Researcher: The target is a PadR family transcriptional regulator from Cytophagales.

Target sequence: MTTKGNYLGEFEELVLVSVAALMDEAYGVSIMNYIATEAGRDVNISAVHEVLKRLQRKGYLKSRMGGATQERGGRRKRYFNLTVSGRKNLEEAIRTKLQLYKQVPNFSLKLT

Starting minibinder: SEAELLMEFYEQVDEAWDLVYDAMEEKGVDVSLPVELKDGIYYMRLVSSKGEEFTASAESFDEFMEKLKEILESLQ

Modeller: Every structure and binding outcome here is computed, not measured.

Researcher: What happens with Glu52Gln, in the binder's third strand?

Modeller: It comes out ahead of the starting design in the prediction and becomes the reference. The swap removes a negative charge, but neither side chain keeps contact with the target, so any effect is probably indirect. Elsewhere, binder Ser32 gains a hydrogen bond to target Glu50, and binder Tyr21 and Asp30 settle against target Lys53, while binder Asp18 loses contacts with target Arg78.

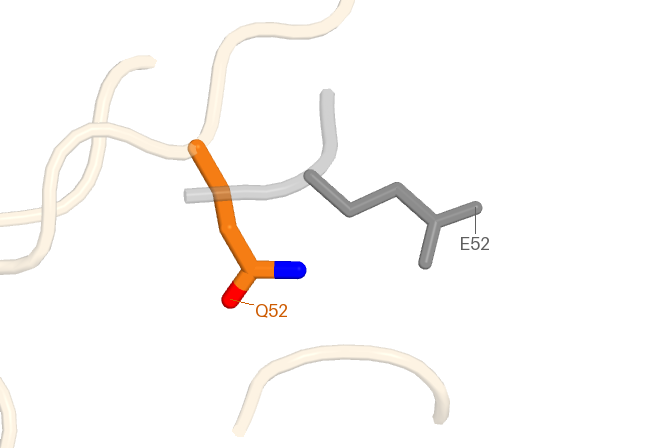
Glu52Gln, with the old side chain gray and the new one orange; target residues, blue in these close-ups, are too distant to appear. Here and below, any dashes link polar atoms that lie close in one sampled model; the text follows the consensus of the predictions, so the two can differ.

Researcher: And Met7Gln with Tyr21Phe, both in the binder's first helix?

Modeller: Predicted binding is stronger, and both swaps enter the reference. Position 7 only grazes the target either way. Without its hydroxyl, ring 21 gives up a hydrogen bond to target His49 and now reaches Leu52 and Gln56, still lying against Lys53, Arg78 and Phe80. A nonpolar ring plausibly suits those hydrophobic groups and long side-chain stems, though the credit belongs to the pair.

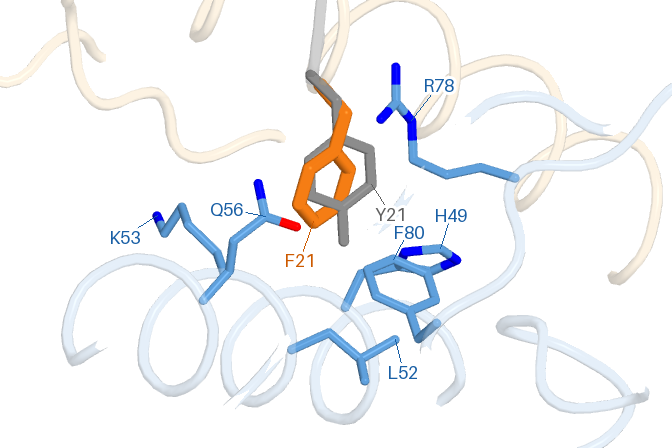
Tyr21Phe among target His49, Leu52, Lys53, Gln56, Arg78 and Phe80.

Researcher: What about Leu6Lys, Phe21Tyr and Leu37Glu together?

Modeller: Predicted affinity is about the same, so the reference stays. Binder positions 6 and 37 make no lasting target contact. Tyr21 recovers hydrogen bonding to target His49 but leaves Leu52 and Gln56. That may be an even trade, which cautions against attributing the previous gain to phenylalanine alone.

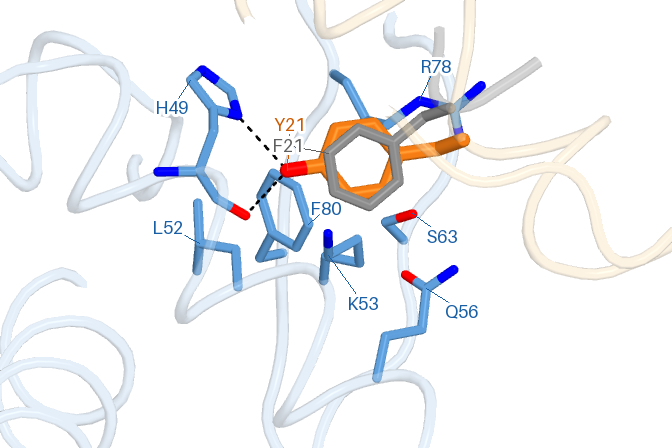
Phe21Tyr with target His49, Leu52, Lys53, Arg78 and Phe80.

Researcher: How does Glu36Gln, in the binder's first strand, fare?

Modeller: The prediction shows no real change, and the swap is not kept. Neither side chain engages the target. Binder Glu11 loses a backbone hydrogen bond to target Arg75, apparently at little cost.

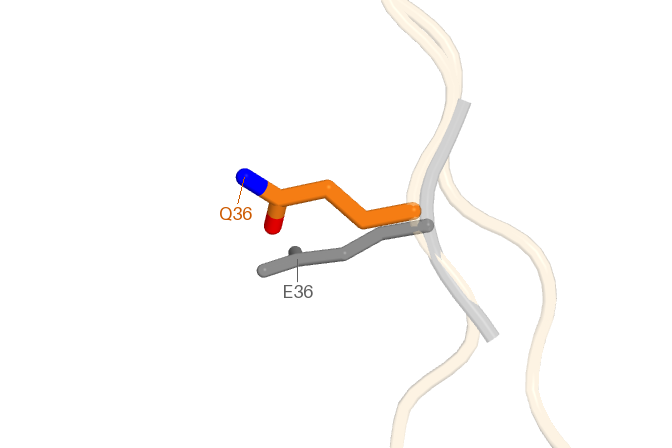
Glu36Gln, with no target residue near enough to draw.

Researcher: What do Glu11Gln, Asp18Glu and Leu33Ile do?

Modeller: They are predicted to destabilize the complex greatly, and are dropped. Binder Glu11 and Asp18 both form salt bridges with target Arg75 in the reference. Neutral Gln11 hydrogen-bonds to target Lys77 instead, and the longer Glu18 lies against Lys77 and Arg78. Binder Asp14 loses its Arg75 bridge too, while Ile33 gives up only a marginal contact. Stripping Arg75 of these acidic partners is a likely cause, although no swap is isolated.

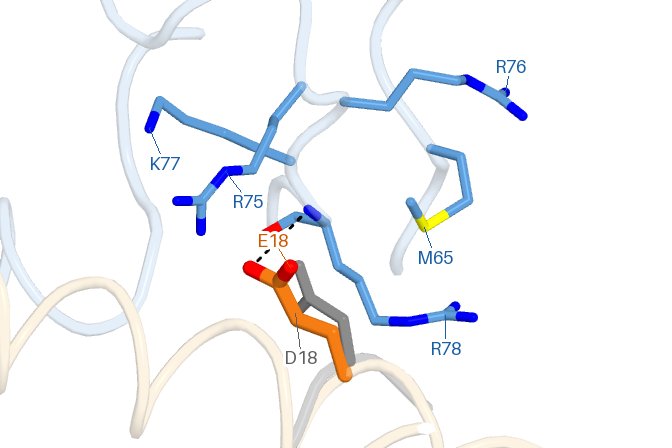
Asp18Glu beside target Met65, Arg75, Lys77 and Arg78.

Researcher: Take Tyr10Met, Asp14Leu and Glu25Asn, all along the first helix.

Modeller: This design falls far behind in the prediction and is set aside. It has no reliably placed complex, so only the old contacts offer clues. Binder Tyr10 rests against target Met32 and Ile45, and binder Glu25 pairs with target Arg78. Binder Asp14 hydrogen-bonds to target His49 and the backbone of Gly28 and Val29, and bridges to Arg75. Leucine can make none of those polar bonds, which may matter, but the other swaps could share the blame.

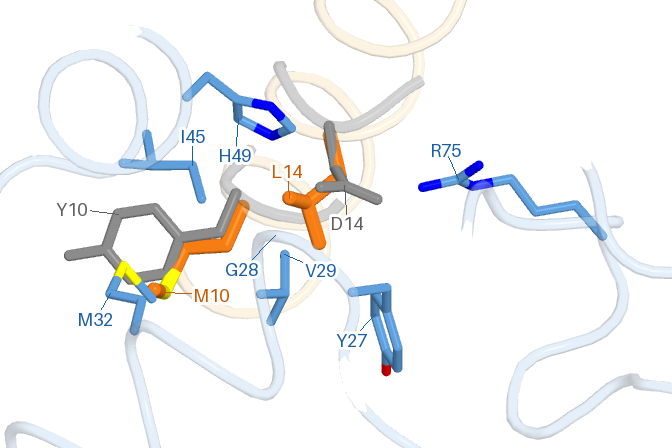
Asp14Leu and Tyr10Met laid onto the reference pose, near target Gly28, Val29, Met32, Ile45, His49 and Arg75.

Researcher: And Ser74Ala, in the binder's second helix?

Modeller: Predicted binding holds steady, and the reference keeps serine. Alanine generally favors helices, but neither residue has a target partner here.

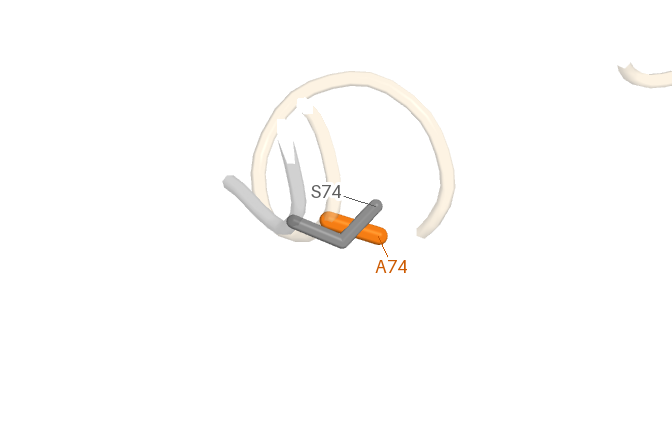
Ser74Ala, with no target residue within drawing range.

Researcher: What comes of combining Leu6Lys, Pro34Tyr and Glu36Gln?

Modeller: The combination is predicted to stabilize the complex, and it becomes the reference. None of these residues holds a contact with the target. The gains lie elsewhere: binder Glu11 and Asp14 now nestle against target Tyr27, and Glu11 hydrogen-bonds to it. Replacing a rigid proline in the first strand might let the binder settle differently. The other swaps have appeared in designs with unchanged outcomes, which points toward Pro34Tyr without establishing that it acts alone.

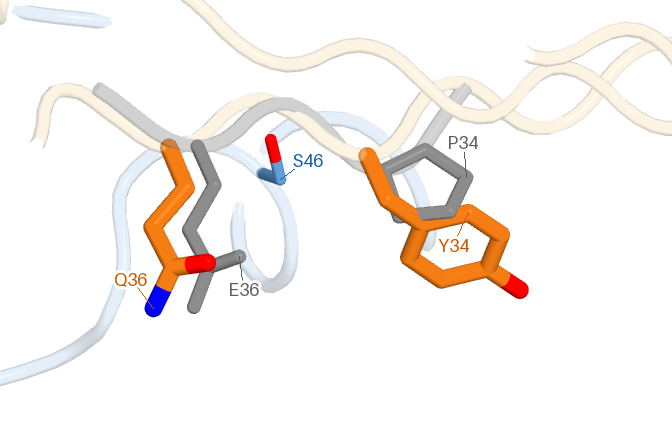
Pro34Tyr and Glu36Gln, with target Ser46.

Researcher: How about shortening a first-helix acid with Glu25Asp?

Modeller: It comes out level in the prediction, so Glu25 stays. Aspartate retains the salt bridge to target Arg78, suggesting that either length can deliver the charge.

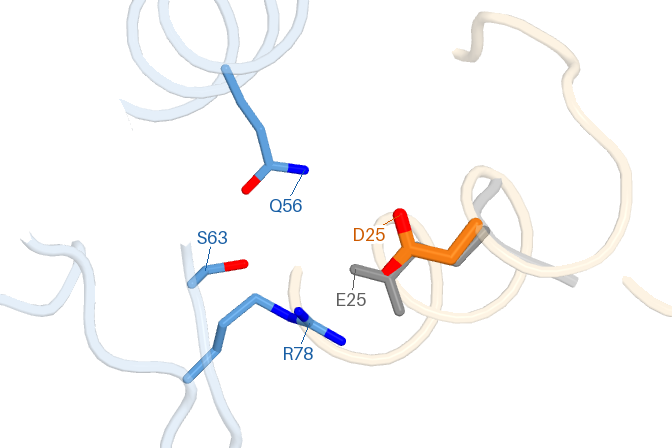
Glu25Asp near target Gln56, Ser63 and Arg78.

Researcher: What follows from Gln12Leu, Lys38Glu and Ser60Lys?

Modeller: Predicted affinity decreases, and none is retained. These binder positions, in the first helix, the first strand and a loop, lack target partners before and after. Binder Glu11, next to one of them, loses its contacts with target Tyr27 and its salt bridge to Arg75. That could contribute, but the contacts do not reveal how the swaps bring it about.

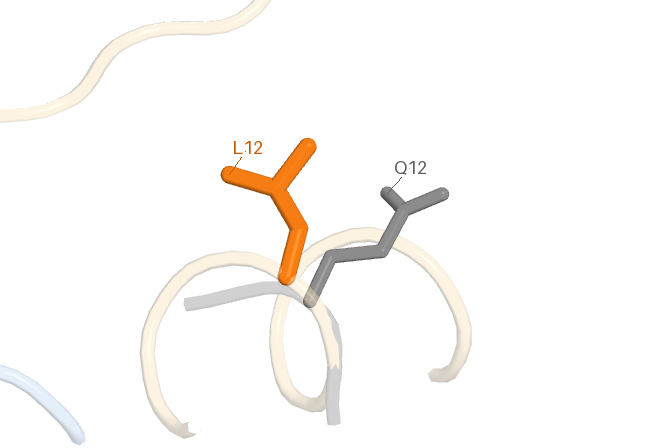
Gln12Leu, with no target residue close enough to show.

Researcher: And Gln7Arg with Asp22Glu, in the first helix?

Modeller: Predicted binding is essentially unchanged, leaving the reference in place. Binder Gln7 only brushes target Val29 and Asn33, and arginine finds no lasting partner. Binder Asp22 forms a salt bridge with target Arg78, which Glu22 hardly reaches. That bridge seems dispensable, perhaps because binder Glu25 also pairs with Arg78.

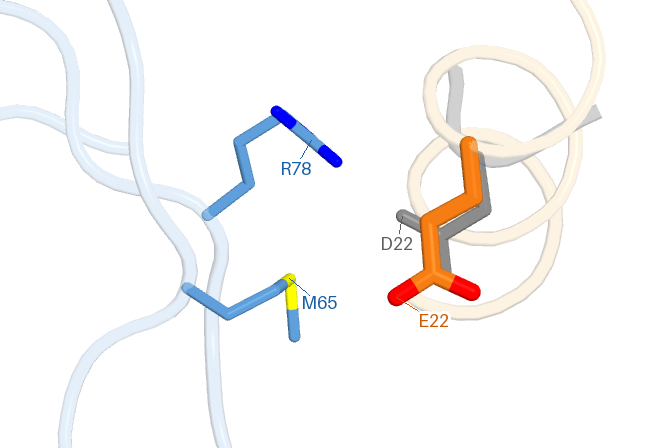
Asp22Glu with target Met65 and Arg78.

Researcher: What does a larger ring do, with Phe21Trp?

Modeller: The prediction puts it about even with the reference, which keeps Phe21. Tryptophan preserves the contacts with target Leu52, Lys53, Arg78 and Phe80, adds Gln56 and hydrogen-bonds to His49. However, binder Glu11 and Asp14 no longer lie against target Tyr27. The site evidently has room for the ring, but local gains may be offset farther along the helix.

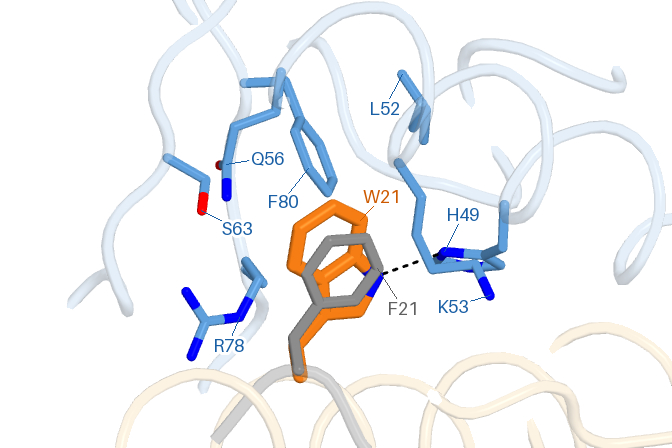
Phe21Trp among target His49, Leu52, Lys53, Gln56, Arg78 and Phe80.

Researcher: What about Asp22Glu by itself?

Modeller: Predicted affinity hardly moves, and Asp22 remains. The salt bridge to target Arg78 again fades to a glancing contact. With the swap isolated, this is better evidence that the bridge contributes little.

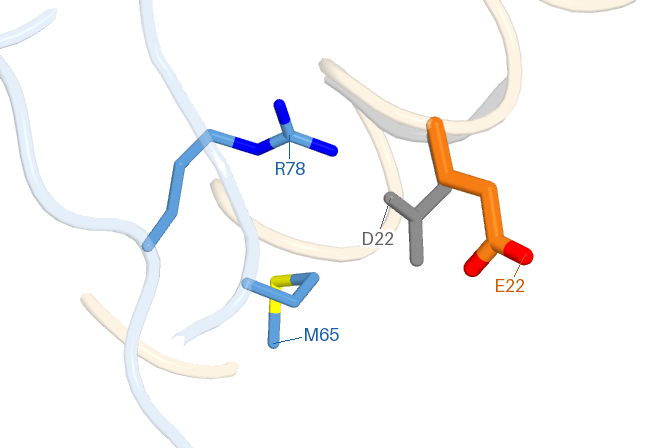
Asp22Glu alone, beside target Met65 and Arg78.

Researcher: How do Glu15Leu and Phe21Leu fare in the first helix?

Modeller: Predicted binding is much weaker, so both are discarded. Binder Leu15 lies against target Arg75 as glutamate does. Leu21, however, keeps only target Arg78 and loses Leu52, Lys53 and Phe80, while binder Glu11 comes away from target Tyr27 and Val29. Leucine is hydrophobic but may lack the broad, flat face needed to span this patch. Losing the charge at 15 could also contribute.

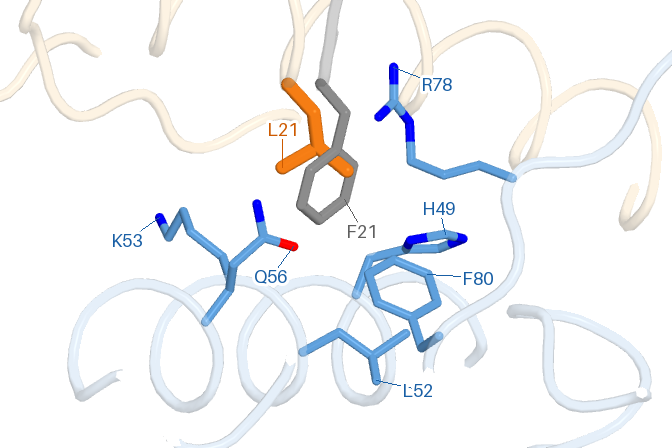
Phe21Leu with target Leu52, Lys53, Arg78 and Phe80.

Researcher: And Glu15Tyr paired with Asp18Ser?

Modeller: The modelled complex is about as stable as before, and neither swap is adopted. Binder Tyr15 still leans on target Arg75. Ser18 stays against target Met65 and makes a backbone hydrogen bond to Arg78, but cannot form the salt bridge to Arg75. Binder Glu11 loses its bridge as well, while binder Glu8 gains one. Arg75 may therefore accept different acidic partners, and neither 15 nor 18 has to be charged in this combination.

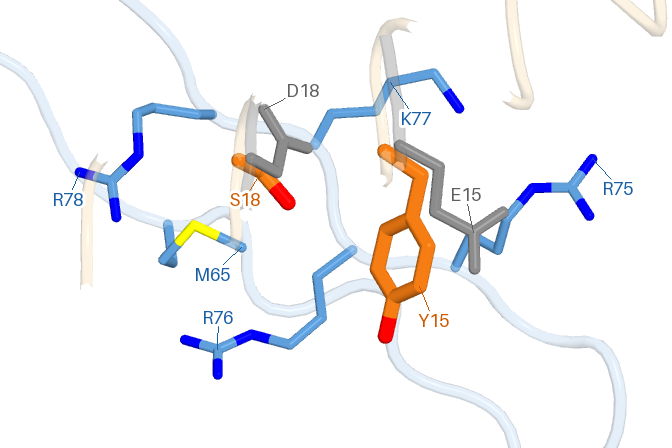
Asp18Ser and Glu15Tyr near target Met65, Arg75 and Arg78.

Researcher: What happens with Asp14Ser?

Modeller: There is little difference in predicted binding, and the reference keeps aspartate. Serine retains only the hydrogen bond to target His49, giving up Tyr27, Gly28, Val29 and the salt bridge to Arg75. Despite its extensive contacts, Asp14 is replaceable. A small polar group that satisfies His49 may be enough, consistent with the steep predicted loss in the design carrying leucine here.

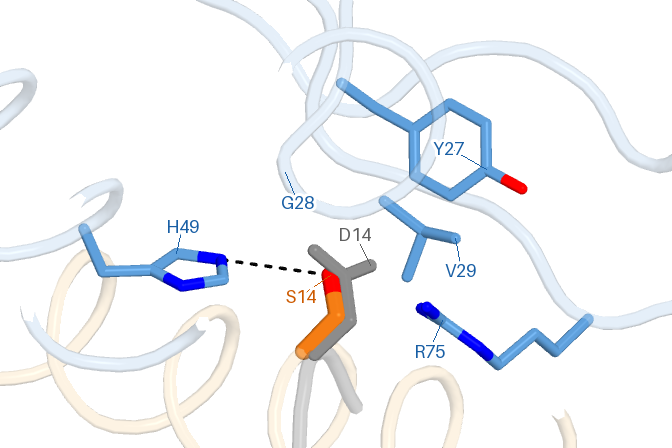
Asp14Ser with target Tyr27, Gly28, Val29, His49 and Arg75.

Researcher: What about Tyr10Phe, Phe21Tyr and Ser32Lys?

Modeller: That design comes out behind in the prediction and is not carried forward. Binder Phe10 keeps target Met32 and adds Ile45, and Tyr21 again trades target Leu52 for His49. In the binder's first strand, Ser32 hydrogen-bonds to target Glu50 and Lys53, whereas Lys32 only skims them. A long, positive side chain may fit poorly beside Lys53. Binder Glu11 also exchanges its Arg75 salt bridge for one with target Lys77, so the cause remains uncertain.

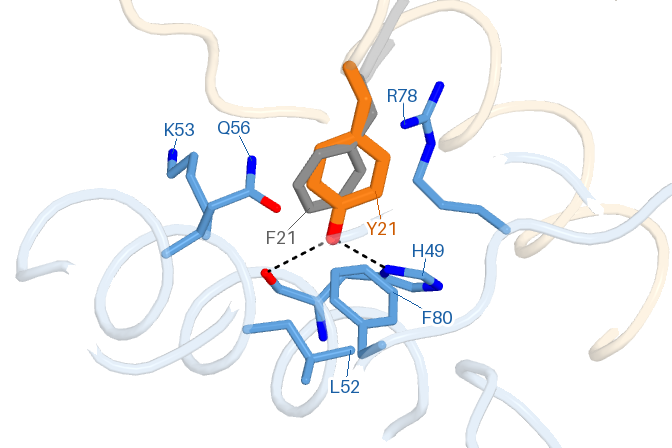
Phe21Tyr alongside target His49, Leu52, Lys53, Arg78 and Phe80.

Researcher: Which design is best overall?

Modeller: The reference carrying Leu6Lys, Met7Gln, Tyr21Phe, Pro34Tyr, Glu36Gln and Glu52Gln. Its predicted binding is far stronger than the starting design's, and its interface is modelled with confidence.

Final sequence: SEAELKQEFYEQVDEAWDLVFDAMEEKGVDVSLYVQLKDGIYYMRLVSSKGQEFTASAESFDEFMEKLKEILESLQ

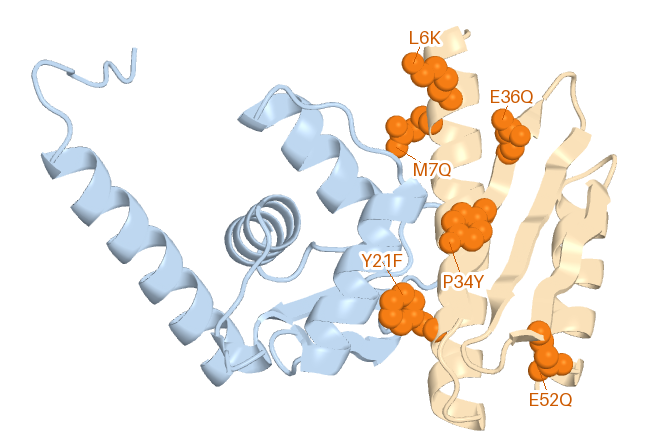
The final complex, with the target pale blue, the binder pale orange and side chains that differ from the start as orange spheres.

Researcher: So what does this target want from a binder?

Modeller: The predictions favor a helix with an aromatic residue at 21, lying across target Lys53, Arg78 and Phe80. Phenylalanine, tyrosine and tryptophan all appear workable. On the same helix, binder Tyr10 and Val13 cover target Met32 and Ile45, Trp17 meets target Ser46, His49 and Glu50, and Met24 rests against target Lys53. Of these, only Tyr10 is varied, and never alone.

They also favor a small polar residue at binder position 14 for target His49, and acidic partners for target Arg75, supplied by binder Glu11, Asp14 and Asp18, though no one bridge appears essential. Either acid serves at 25, and the bridge from 22 seems optional. Beyond the helix, binder Asp30 pairs with target Lys53 and Arg57, and Ser32 hydrogen-bonds to target Glu50 and Lys53.

Avoid leaving Arg75 without acidic partners, and be wary of leucine at binder positions 14 or 21 and lysine at 32, remembering that each warning comes from combined swaps. Positions without target contacts deserve attention too, since changing them moves predicted binding in both directions.